Mutations in a minibinder designed against a Sesamum Gag-pol polyprotein

The target is a sequence from a Sesamum Gag-pol polyprotein, possibly a single domain, and the binder is a 90-residue miniprotein.

Target sequence: MDKPLPQILSNGSSSDERETFERWHATTAKHTRNVATKEFFRTKTTERSSVPEHGVKMLSLVEKLEDLKVRLDNDTYIDVILQSLPPFYDPFIVNFNINGLEKSLNELINMLVKYEATTKKSTPSVLVG

Starting binder: SEEGRKIKEELKKNYPELYEELEELLQIIEENDFSEKEAQIMFLQFLLMVMDNNPNLSDFALGLMAGYFLAWLKEYKKKRAKRKAAKANQ

Modelled complex:
């Protein structure tokens, strides 16, 4: 990783150095966005629902928004749910994406409820965090 | 826009804490140059968080936040387009 890029901006040397700088800047910007996102939600969350409960709230939210004539991209709703899942759900996400499933939000939520219930029964209850 | 300004004022008057939290989110999106898709994802995550923290949140409050966000997103889209056009003239 090359860090001395601040001086390279004035180099005037060609596309290779510009590409390296832009790639470094793009990577840094993405990291900064991830940190800012996590900090914002970490400081604002006072209570967490389970993943199935979170999904039900998403369905309710979508219905309310539609009643108010507010429409966001439908793919966004699916992405929000999948992105909010903790690592425990990684096998589910991989399978969902590989199969190219065109599921409704309700179908996705039902699948998550079933997945959690099945996988949770396999997990020892005596684990200490 | 004029309609966005009216929605902002009503949100600020009726739900000042929600207004301030939403303004903070919008500032983060703008300062970090999030895409429109990323902004929508963050807004939905924000709404889910607000519903978790406020189980009895009214449809009116949801409508104000969504209306304001959509008006803000329209202006944000213009800002990003101008920024990209300026870069293309470089």

The site is mostly helical, with nonpolar target residues such as F40, F41, M58, L61 and V80 lying among charged ones such as R33, K44, K57, K64 and D79. The binder meets it with helices 2, 3 and 4. Nothing here has been measured: all structures and effects on binding are computed predictions. Each mutant is made from, and compared with, the best design so far, called the incumbent. Mutated positions always belong to the binder.

The first mutant, D to I at position 59 with L to Q at position 62, is computed to be strongly unfavorable. In the incumbent, D59 on helix 4 forms a salt bridge with target K64, and L62 rests against target L61 and K64. The mutant cannot be placed reliably, perhaps because it gives up a charge pair and a nonpolar contact together.

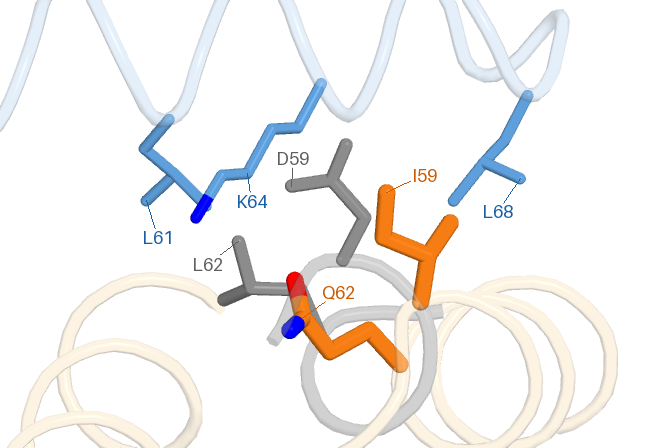
D59I and L62Q near target L61, K64 and L68, with old side chains gray, new ones orange and target residues blue. Each close-up shows one of several predicted models, with close polar atoms joined by dashes; some don't hold up in repeat predictions, and the text doesn't count them.

Changing E to N at position 38 and D to V at position 52, both on helix 3, is computed to be unfavorable. N38 finds hydrogen bonds to target S10 and S13, but valine cannot keep the salt bridge from D52 to target K57. The binder also shifts, taking E24 and L25 away from target F40.

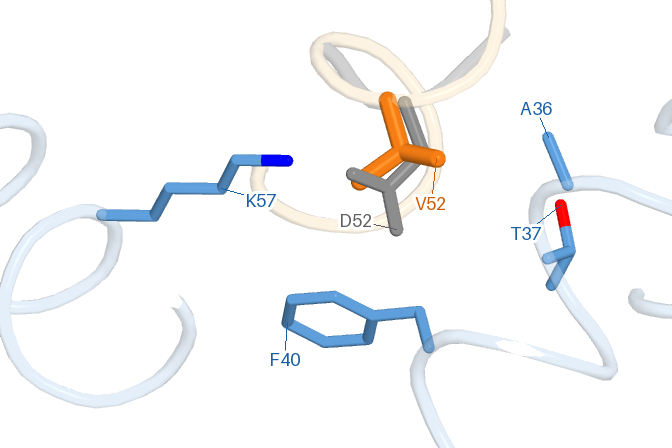
D52V near target A36, T37, F40 and K57, with the old binder superimposed on the new pose.

Q to R at position 45, together with N to S at position 89, is computed to be favorable. The longer arginine on helix 3 keeps the contact with target F41 and reaches target Q83, while binder M42 also comes against that phenylalanine. Position 89 makes no lasting contact, so the arginine is the likelier, though unproven, contributor. This mutant becomes the incumbent.

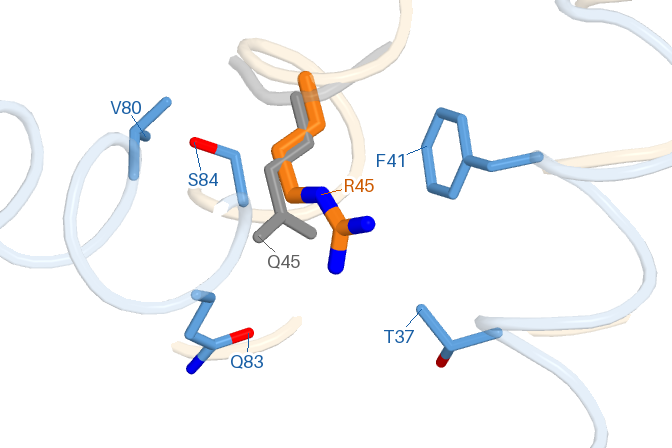
Q45R near target T37, F41, V80, Q83 and S84.

The mutant carrying M to N at position 49 and L to S at position 62 is computed to be unfavorable. N49, on helix 3, still meets target F41 but no longer K44, and S62 loses hold of target K64. Short polar side chains probably cover these surfaces less well than longer nonpolar ones.

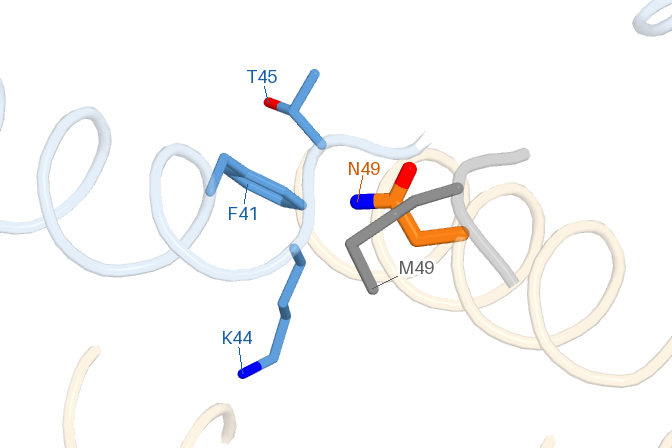
M49N near target F41, K44 and T45.

For I to M at position 41 with L to V at position 44, the computed effect is favorable. Both sit on helix 3. Methionine adds target T76 to isoleucine's contacts with D79 and V80, and valine exchanges target L72 for M58 while keeping Y77 and V80. Binder Q40 gains hydrogen bonds to target D73, although R45 leaves target Q83. The pair may seat the helix better, and both mutations enter the incumbent.

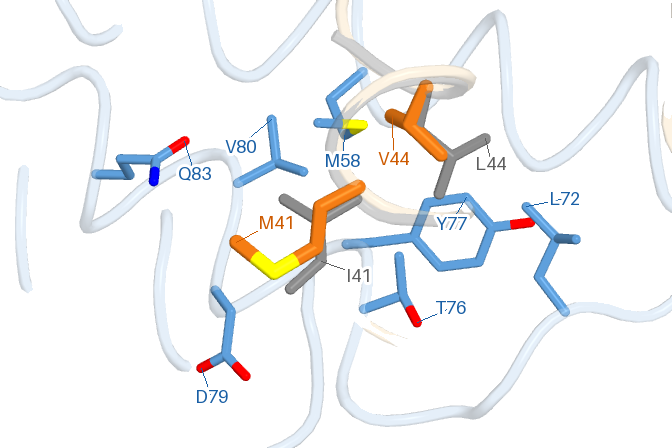
I41M and L44V near target M58, L72, T76, Y77, D79, V80 and Q83.

L to M at position 25 with A to V at position 66 is computed to be neutral. On helix 2, methionine lies against target F40 as leucine does. On helix 4, valine adds target L65 to alanine's contact with V70, but the loss of binder Q40's hydrogen bonds may offset this. Neither mutation is kept.

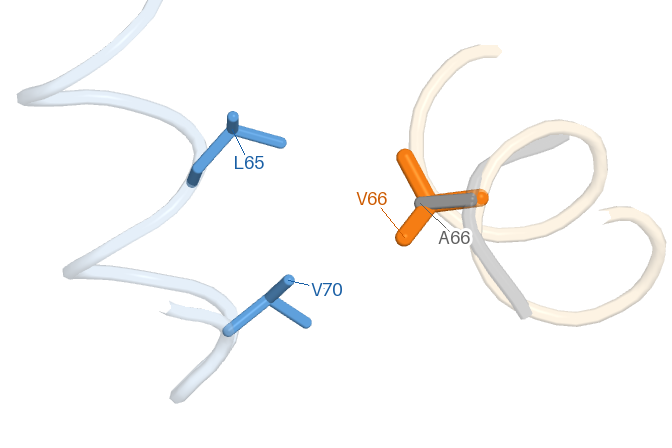
A66V near target L65 and V70.

Replacing E with L at position 21 and E with R at position 24 makes little computed difference, and the incumbent stands. Position 21 only grazes the target either way. R24 stays against target F40 but forfeits the salt bridge to target K44, suggesting that this charge pair on helix 2 is dispensable.

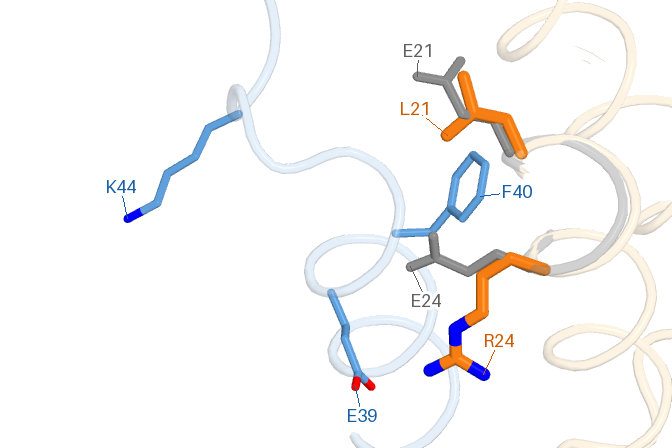
E21L and E24R near target E39, F40 and K44.

K to Q at position 37, combined with L to V at position 70, is computed to be unfavorable. K37, on helix 3, pairs with target D75 and D79, whereas uncharged glutamine offers only a hydrogen bond to D79. The shorter valine on helix 4 also draws back from target V70. Either loss could matter.

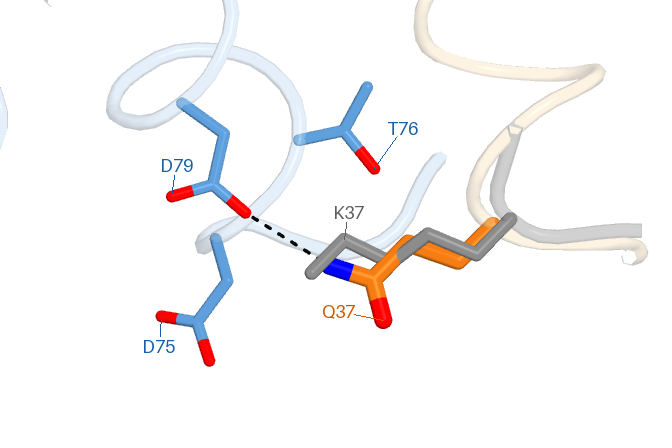
K37Q near target D75, T76 and D79.

With L to F at position 48 and D to V at position 52, the computed result is unfavorable. The aromatic ring on helix 3 keeps target K57 and M58 but trades L61 for H54, and valine again removes the salt bridge to target K57. Both mutants containing V52 fare worse, which implicates that charge pair without isolating it.

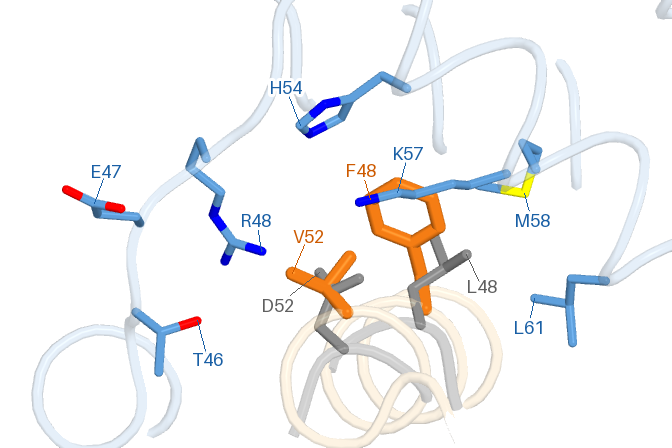
L48F and D52V near target T46, H54, K57, M58 and L61.

L to Y at position 25 and M to Y at position 51 are together computed to be neutral, and are not retained. Y51, on helix 3, covers target L61 and K64 as methionine does. The pose shifts, and binder positions 24, 25 and 28 all part from target F40, so helix 2 appears to contribute little there.

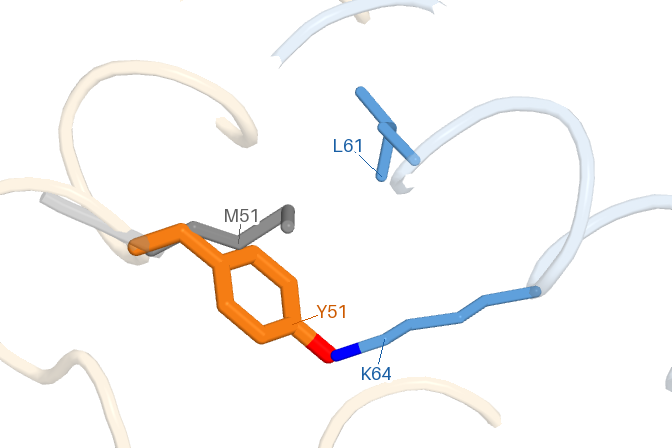
M51Y near target L61 and K64, with the old binder superimposed on the new pose.

Y to D at position 19 with R to Q at position 45 is computed to have no clear effect. Position 19, on helix 2, has no stable target contact, and the restored glutamine keeps target F41 while losing V80. Arginine stays in the incumbent but seems inessential in this background.

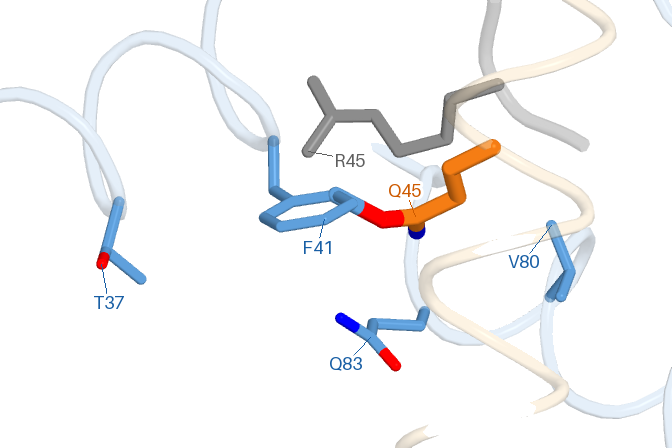
R45Q near target T37, F41, V80 and Q83.

The combination of M to K at position 51 and D to Q at position 59 is computed to be favorable. K51 still lies against target L61 but brings a positive charge near target K64, with which Q59 makes contact in place of a salt bridge. Binder L70 also leaves target V70. These contacts do not explain the gain. Both mutations pass into the incumbent.

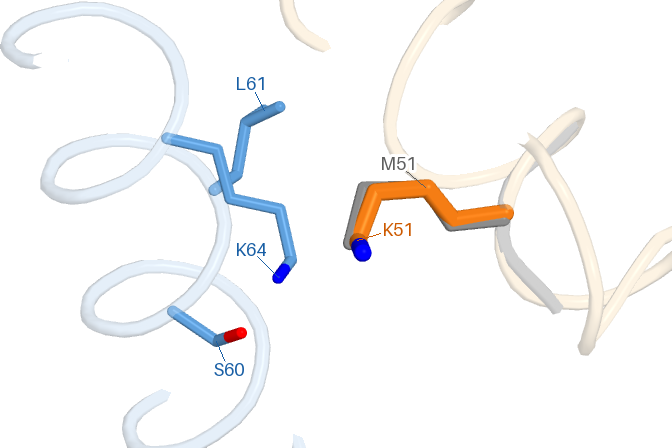
M51K near target S60, L61 and K64.

M to F at position 41 with L to V at position 62 is computed to be strongly unfavorable. In the incumbent, M41 lies on target D79 and V80, and L62 spans target L61, K64, L65 and L68. No dependable pose emerges; the rigid ring may fit poorly, or valine may be too short to cover leucine's patch.

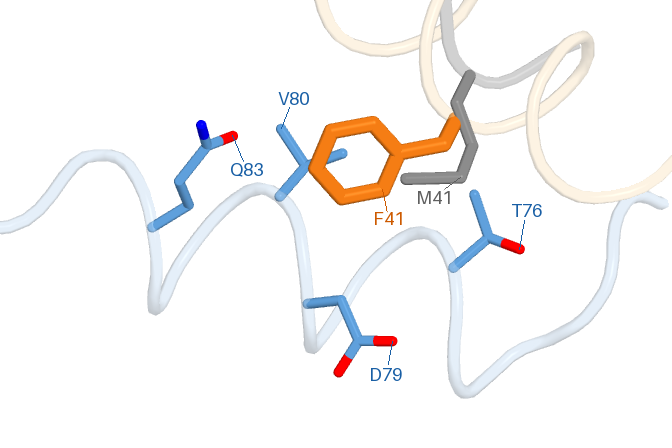
M41F near target T76, D79, V80 and Q83.

For F to I at position 46 and A to H at position 66, the computed outcome is highly unfavorable. F46, on helix 3, meets target F40, and A66 meets target V70. The mutant's placement is uncertain, possibly because an aromatic contact is lost or because histidine is too large or polar where valine was tolerated.

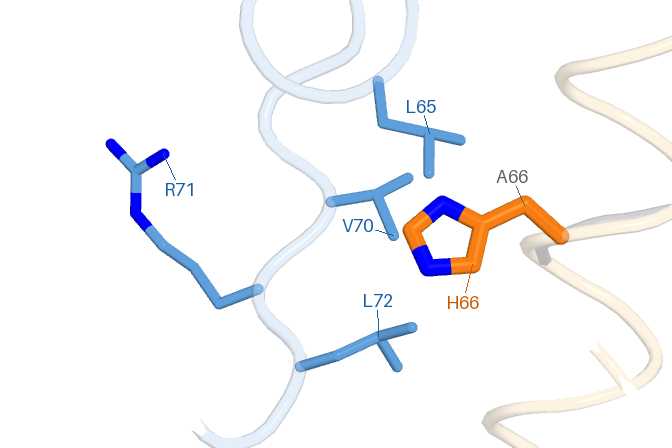
A66H near target L65, V70, R71 and L72, superimposed on the earlier pose.

Changing K to A at position 37 and K to R at position 51 is computed to be very unfavorable. Alanine cannot form the salt bridges to target D75 and D79, while arginine preserves the charge near target K64. With no trustworthy pose the cause is uncertain, but the earlier Q37 mutant also points to the loss of K37.

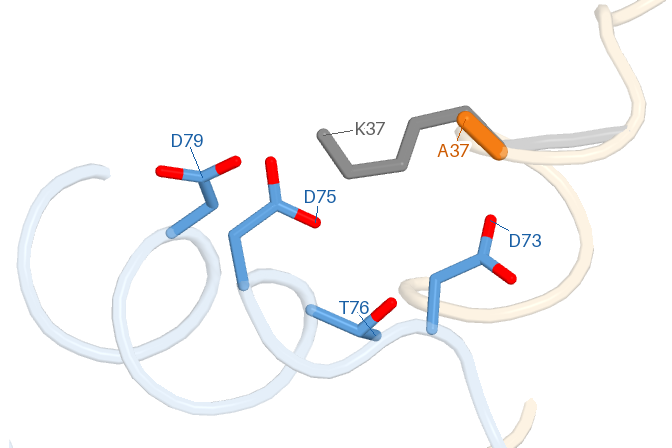
K37A near target D73, D75, T76 and D79, superimposed on the earlier pose.

Q to Y at position 40 with L to E at position 62 is computed to be strongly unfavorable. Q40, on helix 3, touches target L72 and hydrogen-bonds to the backbone and side chain of target D73. Tyrosine is unlikely to reproduce that geometry, and glutamate puts a charge on leucine's largely nonpolar patch. The model finds no convincing arrangement.

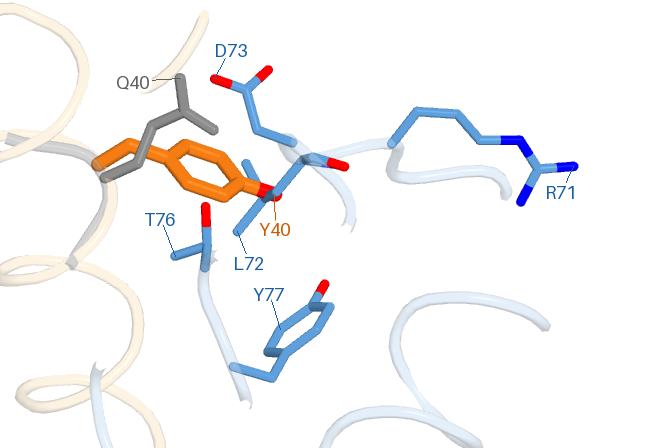
Q40Y near target R71, L72, D73, T76 and Y77, superimposed on the earlier pose.

The best design carries I41M, L44V, Q45R, M51K, D59Q and N89S. It is computed to be far more favorable than the start, with a confidently predicted interface.

Final binder: SEEGRKIKEELKKNYPELYEELEELLQIIEENDFSEKEAQMMFVRFLLMVKDNNPNLSQFALGLMAGYFLAWLKEYKKKRAKRKAAKASQ

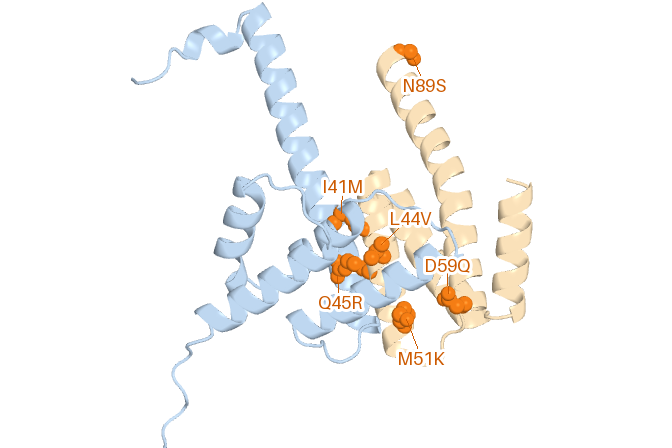
The final complex, with the target pale blue, the binder pale orange and side chains that differ from the start as orange spheres.

The predictions favor an interface carried by binder helix 3, with support from helix 4, although paired mutations leave individual contributions inferred. Nonpolar side chains suit its center: M41 and V44 against target V80, F46 against target F40, L48 against target M58 and L61, and M49 against target F41. Position 62 favors leucine, since every mutant with a shorter or polar residue there fares worse. Around this center, the predictions favor a positive charge at 37 for target D75 and D79, a hydrogen-bonding glutamine at 40 for target D73, and a negative charge at 52 for target K57. K51 and Q59 are favored as a pair, while the tested positions on helix 2 appear tolerant. The changes to avoid are loss of charge at 37 or 52, replacement of L62, a short polar residue at 49 and, more tentatively, loss of the ring at 46 or new rings at 40, 41, 48 and 66.